# A nanobody against a phage head-tail joining protein

The target was a phage head-tail joining protein from Bacillota, possibly a single domain of it.

Target sequence: MIADYLNQTATWKRTVGLNEYGEPITTSQTIKVRWEGKRRLVRDRQGQEVVSEARFFCLEEVQPGDIVEYGGREWPIIAVTEIPDLDGNIIYREVAC

Starting nanobody (VHH): QVQLQESGGGLVQPGSSLRLSCAASGFSLSSYHMHWVRQAPGKGPEWVSSINGFYGPKNYATSVKGRFSISRDNPSKTLYLQMNSLRPEDSAVYYCAATTYYSESSKLKWKVYRGQGTQVTVSS

In silico complex, binder last:
Amino acid sequence: MIADYLNQTATWKRTVGLNEYGEPITTSQTIKVRWEGKRRLVRDRQGQEVVSEARFFCLEEVQPGDIVEYGGREWPIIAVTEIPDLDGNIIYREVAC
Amino acid sequence: QVQLQESGGGLVQPGSSLRLSCAASGFSLSSYHMHWVRQAPGKGPEWVSSINGFYGPKNYATSVKGRFSISRDNPSKTLYLQMNSLRPEDSAVYYCAATTYYSESSKLKWKVYRGQGTQVTVSS
């Protein structure tokens, strides 16, 4: 049911180091998402309000500070809300970027 | 303003251990990806280890896996590198670095901050 809703493709990128020029190195994987261009204020990990220009839903354990590539643009992940079932098992994530 | 200051280097014999510290100010450690980078004389910088800012995943260069351990203490804003089983080829100036990503005009950008470094010399 939720998987049918997640019918778009994005690339999740995680920083795994720096190259010899001091530039971030990432590893990436393809994920299924539902992407929405929704501009809103969200709170970052420092408690500051920042503008998020989009959000998406996914099953994977993406984290703030990771990157998602969608629509030819790379987006820094600002905030992640994990959505649990009644037993506390995480069902999916809502991600602001 | 972001500031980083390394300490804990020194002259030790092969097989010894050292713990490097990096005191950070002007930011929360969990808001940045934190890294250790080293540079030996006559060589380019070599990435050693990273700890990612939010959940703290750790990564290591293959040359130090199993010997070095990165950690942090967010309340004291201190990043650590525990270096065990030191070898002569580990001799270098070790730098603490912080990186973060941001959007500017719909493009992904990043910033890198680096400290002044602390010398580690492993010699018989």

Numbering is sequential along each chain and follows no antibody scheme. Every structure here was modelled, and every effect on binding was computed from those models rather than measured.

## The site

The starting nanobody lay across several target strands and a loop. Its residues H33 and H35 (CDR1), W47 (framework), and N52 and N59 (CDR2) lined the target strand from T15 to L18. Binder H33 and Y55 reached the target loop containing Q63 and G65. From CDR3, Y101, S103, L108 and W110 covered a patch built around target P24, I67 and P76.

Each candidate carried one replacement in the nanobody and was compared with the incumbent, the best design up to that point.

## H35F

In CDR1, H35 rested against target L18. Replacing it with phenylalanine was predicted to diminish binding sharply, and the starting design stayed. No reliable pose emerged, so the cause is uncertain, although histidine's smaller size or polar nitrogens may have mattered.

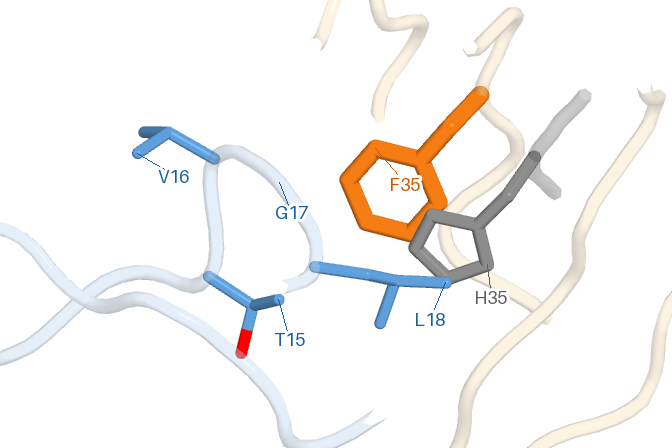
H35F beside target T15 to L18, with the old side chain in gray, the new one in orange and target residues in blue. These views use one predicted model apiece and draw its polar contacts as dashes; some don't hold up in repeat predictions, and the text doesn't count them.

## P57L

P57 in CDR2, which only grazed target Q63, became leucine. Predicted binding was essentially unchanged, and the replacement was not kept. The leucine reached target R14 and binder Y101 met target T15, but these added contacts apparently counted for little.

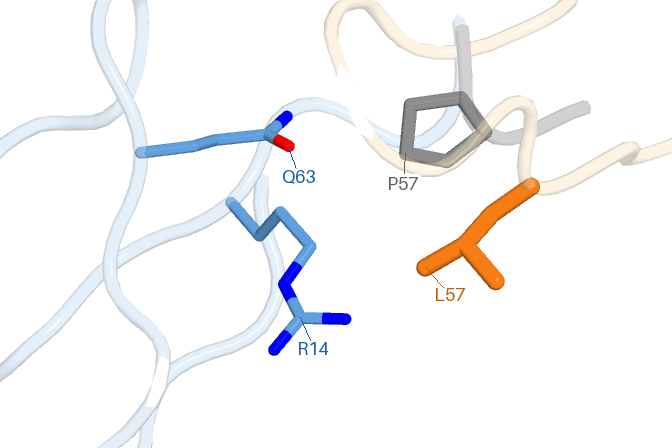
P57L with target R14 and Q63.

## P57Y

The same proline, at the fringe of target Q63, was next changed to tyrosine. Predicted binding improved, and this candidate became the incumbent. Y57 lay against both R14 and Q63 of the target, suggesting that a broad ring could span two side chains where leucine had engaged one.

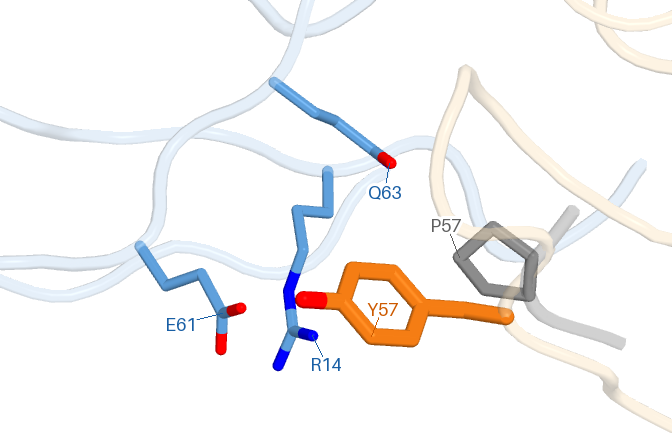
P57Y with target R14, E61 and Q63.

## S103R

Arginine replaced S103, a CDR3 residue in contact with target P76. Predicted binding was greatly reduced, so serine remained. The complex could not be modelled with confidence; one possibility is that a long, charged side chain had no room beside the proline.

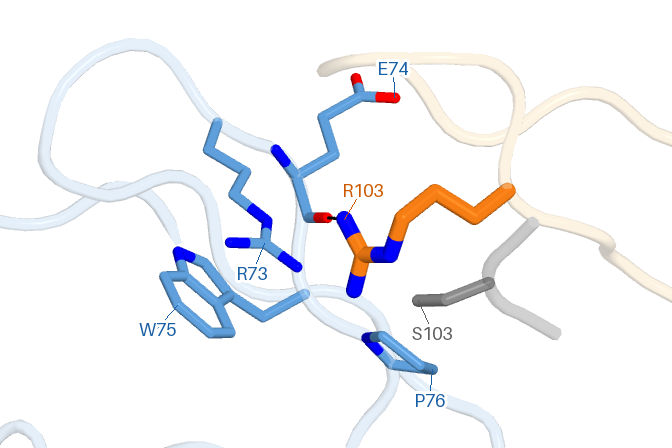
S103R along target R73 to P76.

## L108F

L108 in CDR3 nestled among target I67, E74 and P76. Phenylalanine in its place was predicted to diminish binding severely and was rejected. The ring touched only P76. Binder Y55 gained target E82, but binder Y57 lost both its partners and Y101 lost a hydrogen bond to target T15. Such distant changes suggest that the bulkier ring displaced the whole nanobody.

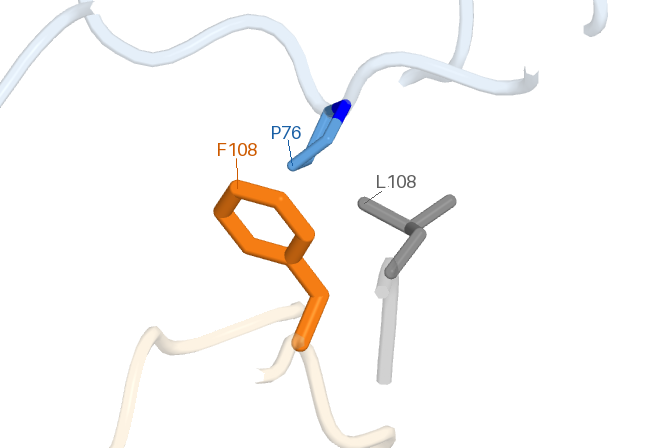
L108F near target P76, with the old binder laid onto the new pose.

## S106D

S106 in CDR3, which touched target R73, became aspartate. Predicted binding stayed about level, and the incumbent held. D106 formed a salt bridge with R73 but also approached the negative charge of target E53, while binder S103 lost contact with target P76. These costs may have cancelled the attraction.

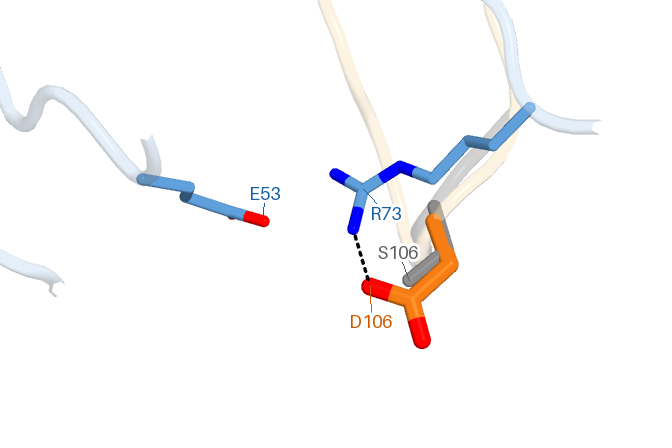
S106D with target E53 and R73.

## L108R

Another candidate put arginine in place of L108, the neighbour of target I67, E74 and P76. Predicted binding was much reduced, and leucine stayed. Of those contacts, R108 retained only P76. Binder Y55 and Y57 found hydrogen bonds to target R93 and E61, while Y57 left its earlier partners and N52 lost its bond to target T15. A charged group was probably a poor match for this largely nonpolar patch.

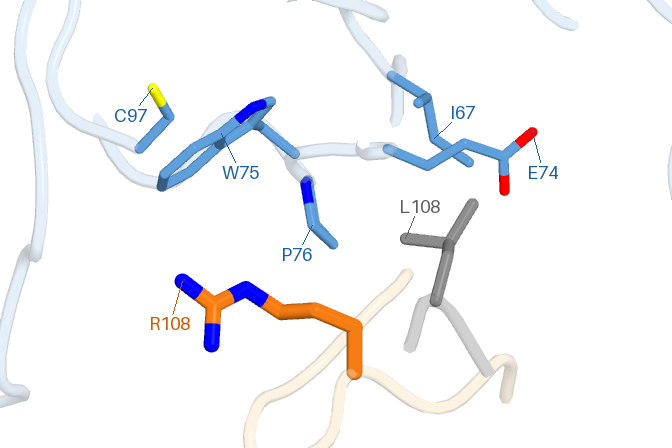
L108R with target I67, E74, W75 and P76.

## Y101Q

Y101 in CDR3 hydrogen-bonded to target T15 and lay against target P24 and I67. Its replacement by glutamine was predicted to diminish binding greatly and was discarded. No dependable pose was obtained. Glutamine can form hydrogen bonds, but presumably could not supply the ring's broad nonpolar face.

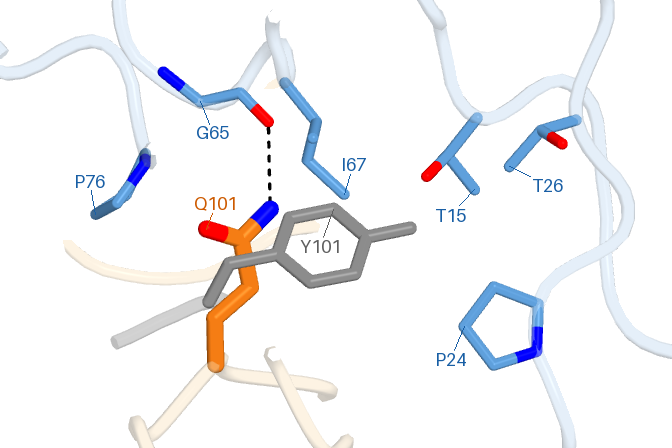
Y101Q amid target T15, P24, I67 and P76.

## Y101L

Leucine was then tried in place of the same tyrosine, between target T15, P24 and I67. Predicted binding was again far poorer, leaving Y101 in place. This candidate also lacked a trustworthy pose. Since neither a polar nor an aliphatic substitute served, the site may need tyrosine's flat shape, its reach, or its pairing of ring and hydroxyl.

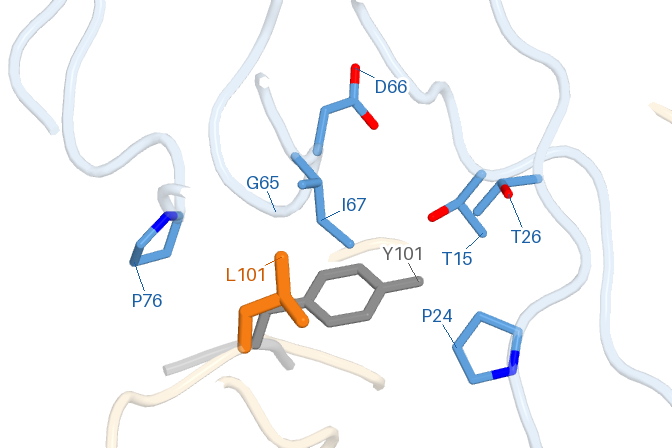
Y101L amid target T15, P24, D66, I67 and P76.

## N52Y

N52 in CDR2, which touched target T15 and hydrogen-bonded to its backbone, became tyrosine. Predicted binding was sharply reduced, and asparagine was retained. Y52 nevertheless contacted target T15 and V16 and bonded to the backbone of V16 and G17, and further hydrogen bonds appeared elsewhere. Meanwhile binder Y57 left target R14 and Q63, and binder N59 left V16. The large ring may have made its contacts at its neighbours' expense.

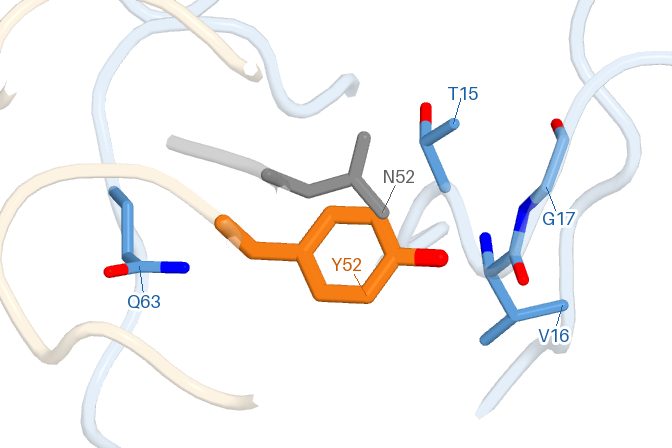
N52Y with target T15, V16, G17 and Q63.

## G53M

G53 in CDR2 only brushed target Q63 and P64. Methionine here was predicted to diminish binding markedly and was not adopted. It found no stable partner, and although binder Y55 gained contacts, binder H33, N52 and F54 lost hydrogen bonds to target G65, T15 and Q63, respectively. Glycine's small size or backbone freedom may have allowed CDR2 to seat properly.

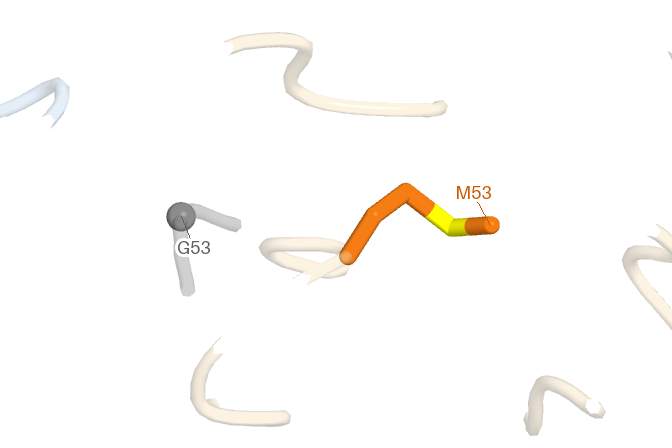
G53M with the old binder laid onto the new pose and no target residue near enough to draw.

## H33V

H33 in CDR1 touched target T15 and G65 and hydrogen-bonded to the G65 backbone. Exchanging it for valine was predicted to boost binding, and the new incumbent carried both H33V and P57Y. V33 kept the T15 contact without the hydrogen bond. Binder Y55 now met target E82 and bonded to R93, and binder T99 reached target P24, although Y57 lost target Q63. The smaller side chain plausibly let the surrounding loops settle more favorably.

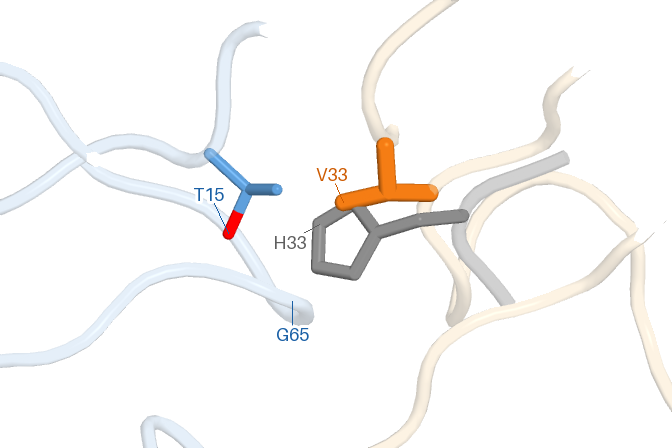
H33V with target T15 and G65.

## L108V

L108, still against target I67, E74 and P76, was shortened to valine. Predicted binding was about the same, so the incumbent kept leucine. V108 preserved those contacts and also touched target W75. Unlike phenylalanine or arginine, a compact aliphatic side chain seemed to fit the patch.

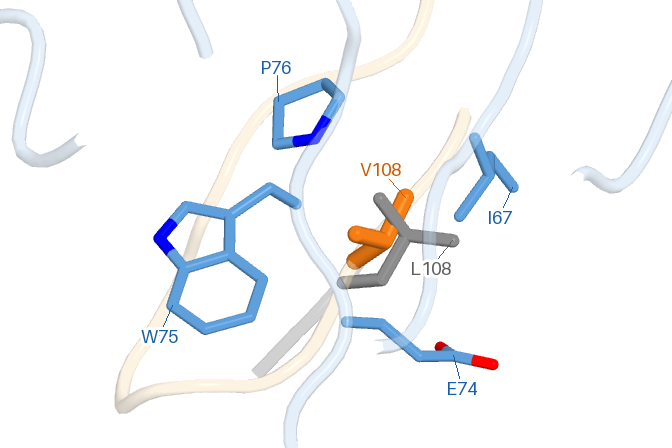
L108V with target I67 and E74 to P76.

## N59Y

Tyrosine replaced N59, a CDR2 residue lying against target V16. Predicted binding improved, and N59Y joined the incumbent. Y59 had the same partner, whose nonpolar side chain probably suited a ring better than an amide. Shifts elsewhere may also have mattered: binder Y101 gained target D66 and P76, while the backbone of binder Y55 lost a bond to target Q63.

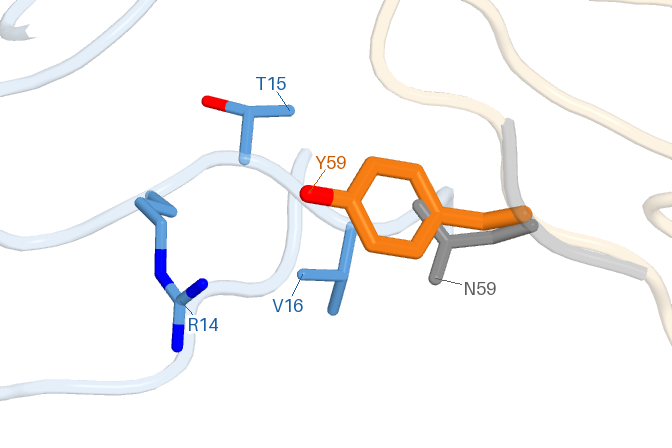
N59Y along target R14, T15 and V16.

## N52G

By now, binder N52 touched target Q63 and hydrogen-bonded to the backbone of target P64. Changing it to glycine reduced predicted binding, and the incumbent stood. G52 scarcely reached Q63. Binder F54 and Y55 gained backbone bonds to Q63, and F54 traded target P64 and V80 for E82. With tyrosine also disfavored earlier, asparagine seemed to offer a useful balance of size and polarity.

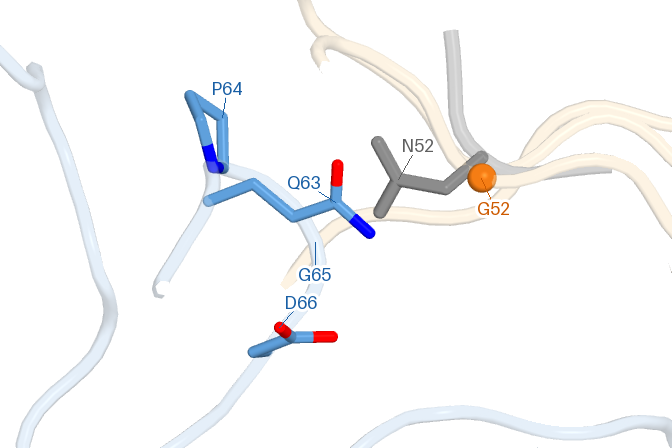
N52G beside target Q63 to D66.

## S31N

S31 in CDR1, in marginal contact with target R45, P64 and G65, became asparagine. Predicted binding hardly moved, and serine stayed. N31 merely skimmed P64 and G65, consistent with a peripheral position. Elsewhere, binder S106 gained target R73 and binder Y101 lost target D66.

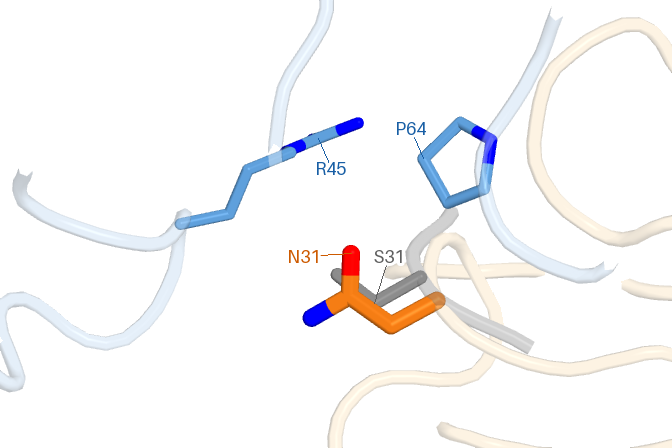
S31N with target R45 and P64.

## S28T

S28 in CDR1 made only glancing contact with target R45 and Q46. Threonine was predicted to diminish binding and was set aside. Its own contacts were just as faint and did not explain the result. The effect may have been indirect, since binder V33 lost target G65 and binder N52 switched from target Q63 and P64 to the T15 backbone.

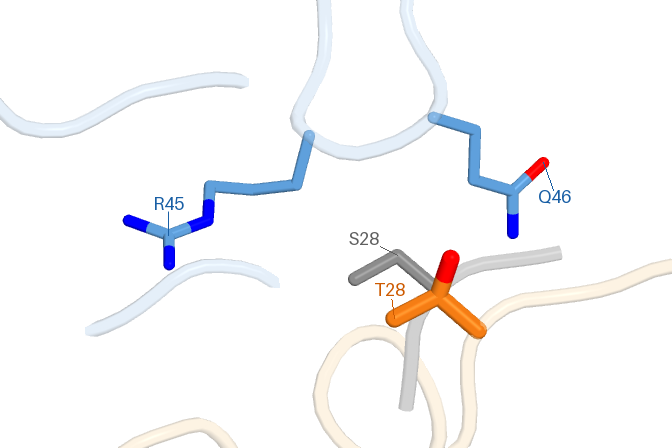
S28T with target R45 and Q46.

## S106A

Alanine replaced S106, which in this incumbent barely reached target R73. Predicted binding was effectively unchanged, and the replacement was not carried forward. A106 made fuller contact with R73, but, as with aspartate, engaging that arginine seemed to bring no net benefit.

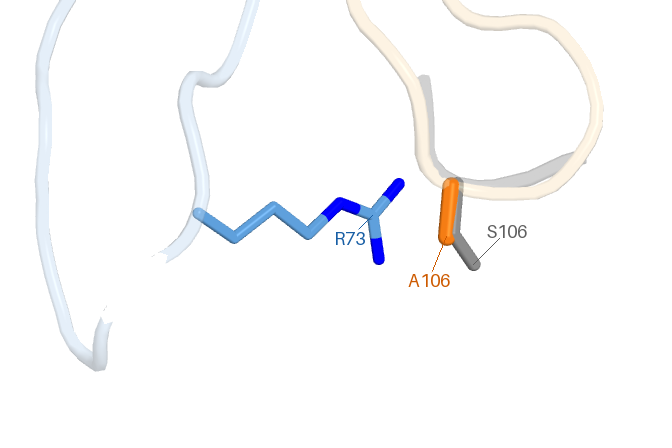
S106A beside target R73.

## L108Q

L108, now touching target I67, E74, W75 and P76, became glutamine. Predicted binding was heavily reduced, and leucine was retained. Q108 held no lasting contact, and binder V33, N52 and F54 lost interactions with target G65 or P64 as CDR2 formed other hydrogen bonds. Because glutamine is close to leucine in size, its polarity was the likelier cause.

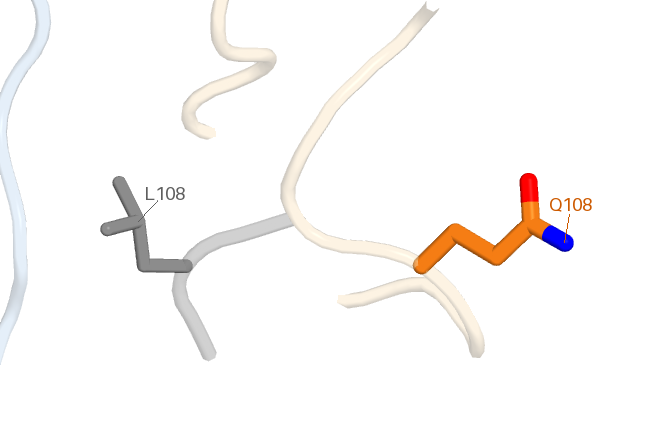
L108Q with the old binder laid onto the new pose and no target residue within drawing range.

## The resulting design

The best design combined H33V, P57Y and N59Y. Its predicted binding was greatly improved over the start, and its interface was modelled with confidence.

Final sequence: QVQLQESGGGLVQPGSSLRLSCAASGFSLSSYVMHWVRQAPGKGPEWVSSINGFYGYKYYATSVKGRFSISRDNPSKTLYLQMNSLRPEDSAVYYCAATTYYSESSKLKWKVYRGQGTQVTVSS

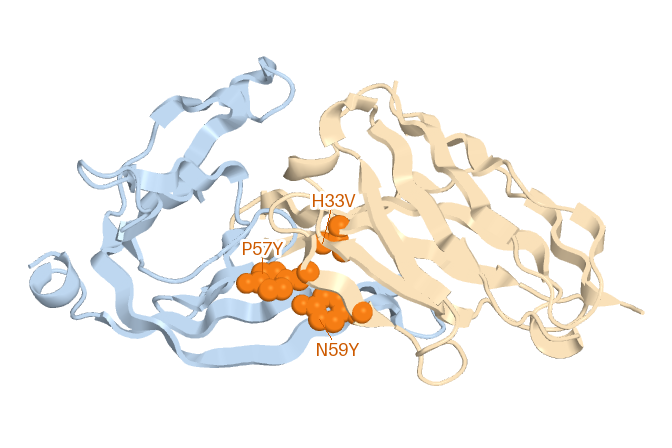
The final complex, with the target in pale blue, the binder in pale orange and the side chains of V33, Y57 and Y59 as orange spheres.

## What this target wants from a binder

The predictions favored a closely fitted, largely nonpolar CDR3 surface over target P24, I67 and P76. In the binder, that meant tyrosine at 101, leucine or valine at 108, and serine rather than arginine at 103. Aromatic, charged and polar replacements at 108 were all strongly disfavored.

Along target T15 to L18, the predictions preferred a binder with compact valine at 33, histidine at 35 and tyrosine at 59. Around target E61 to P64, they favored tyrosine at binder position 57, with asparagine at 52 and glycine at 53. Binder W47, F54, Y55 and W110 also lined the final interface, though none was varied.

The changes to avoid, by these predictions, were added bulk at binder positions 35, 52, 53 and 103, loss of the N52 side chain or the Y101 ring, and threonine at 28. The replacements tried at 31 and 106 made little difference. Overall, a new hydrogen bond or salt bridge did not ensure better predicted binding, which seemed to depend more on side chains that fitted their own patch and let neighbouring loops sit well on the target.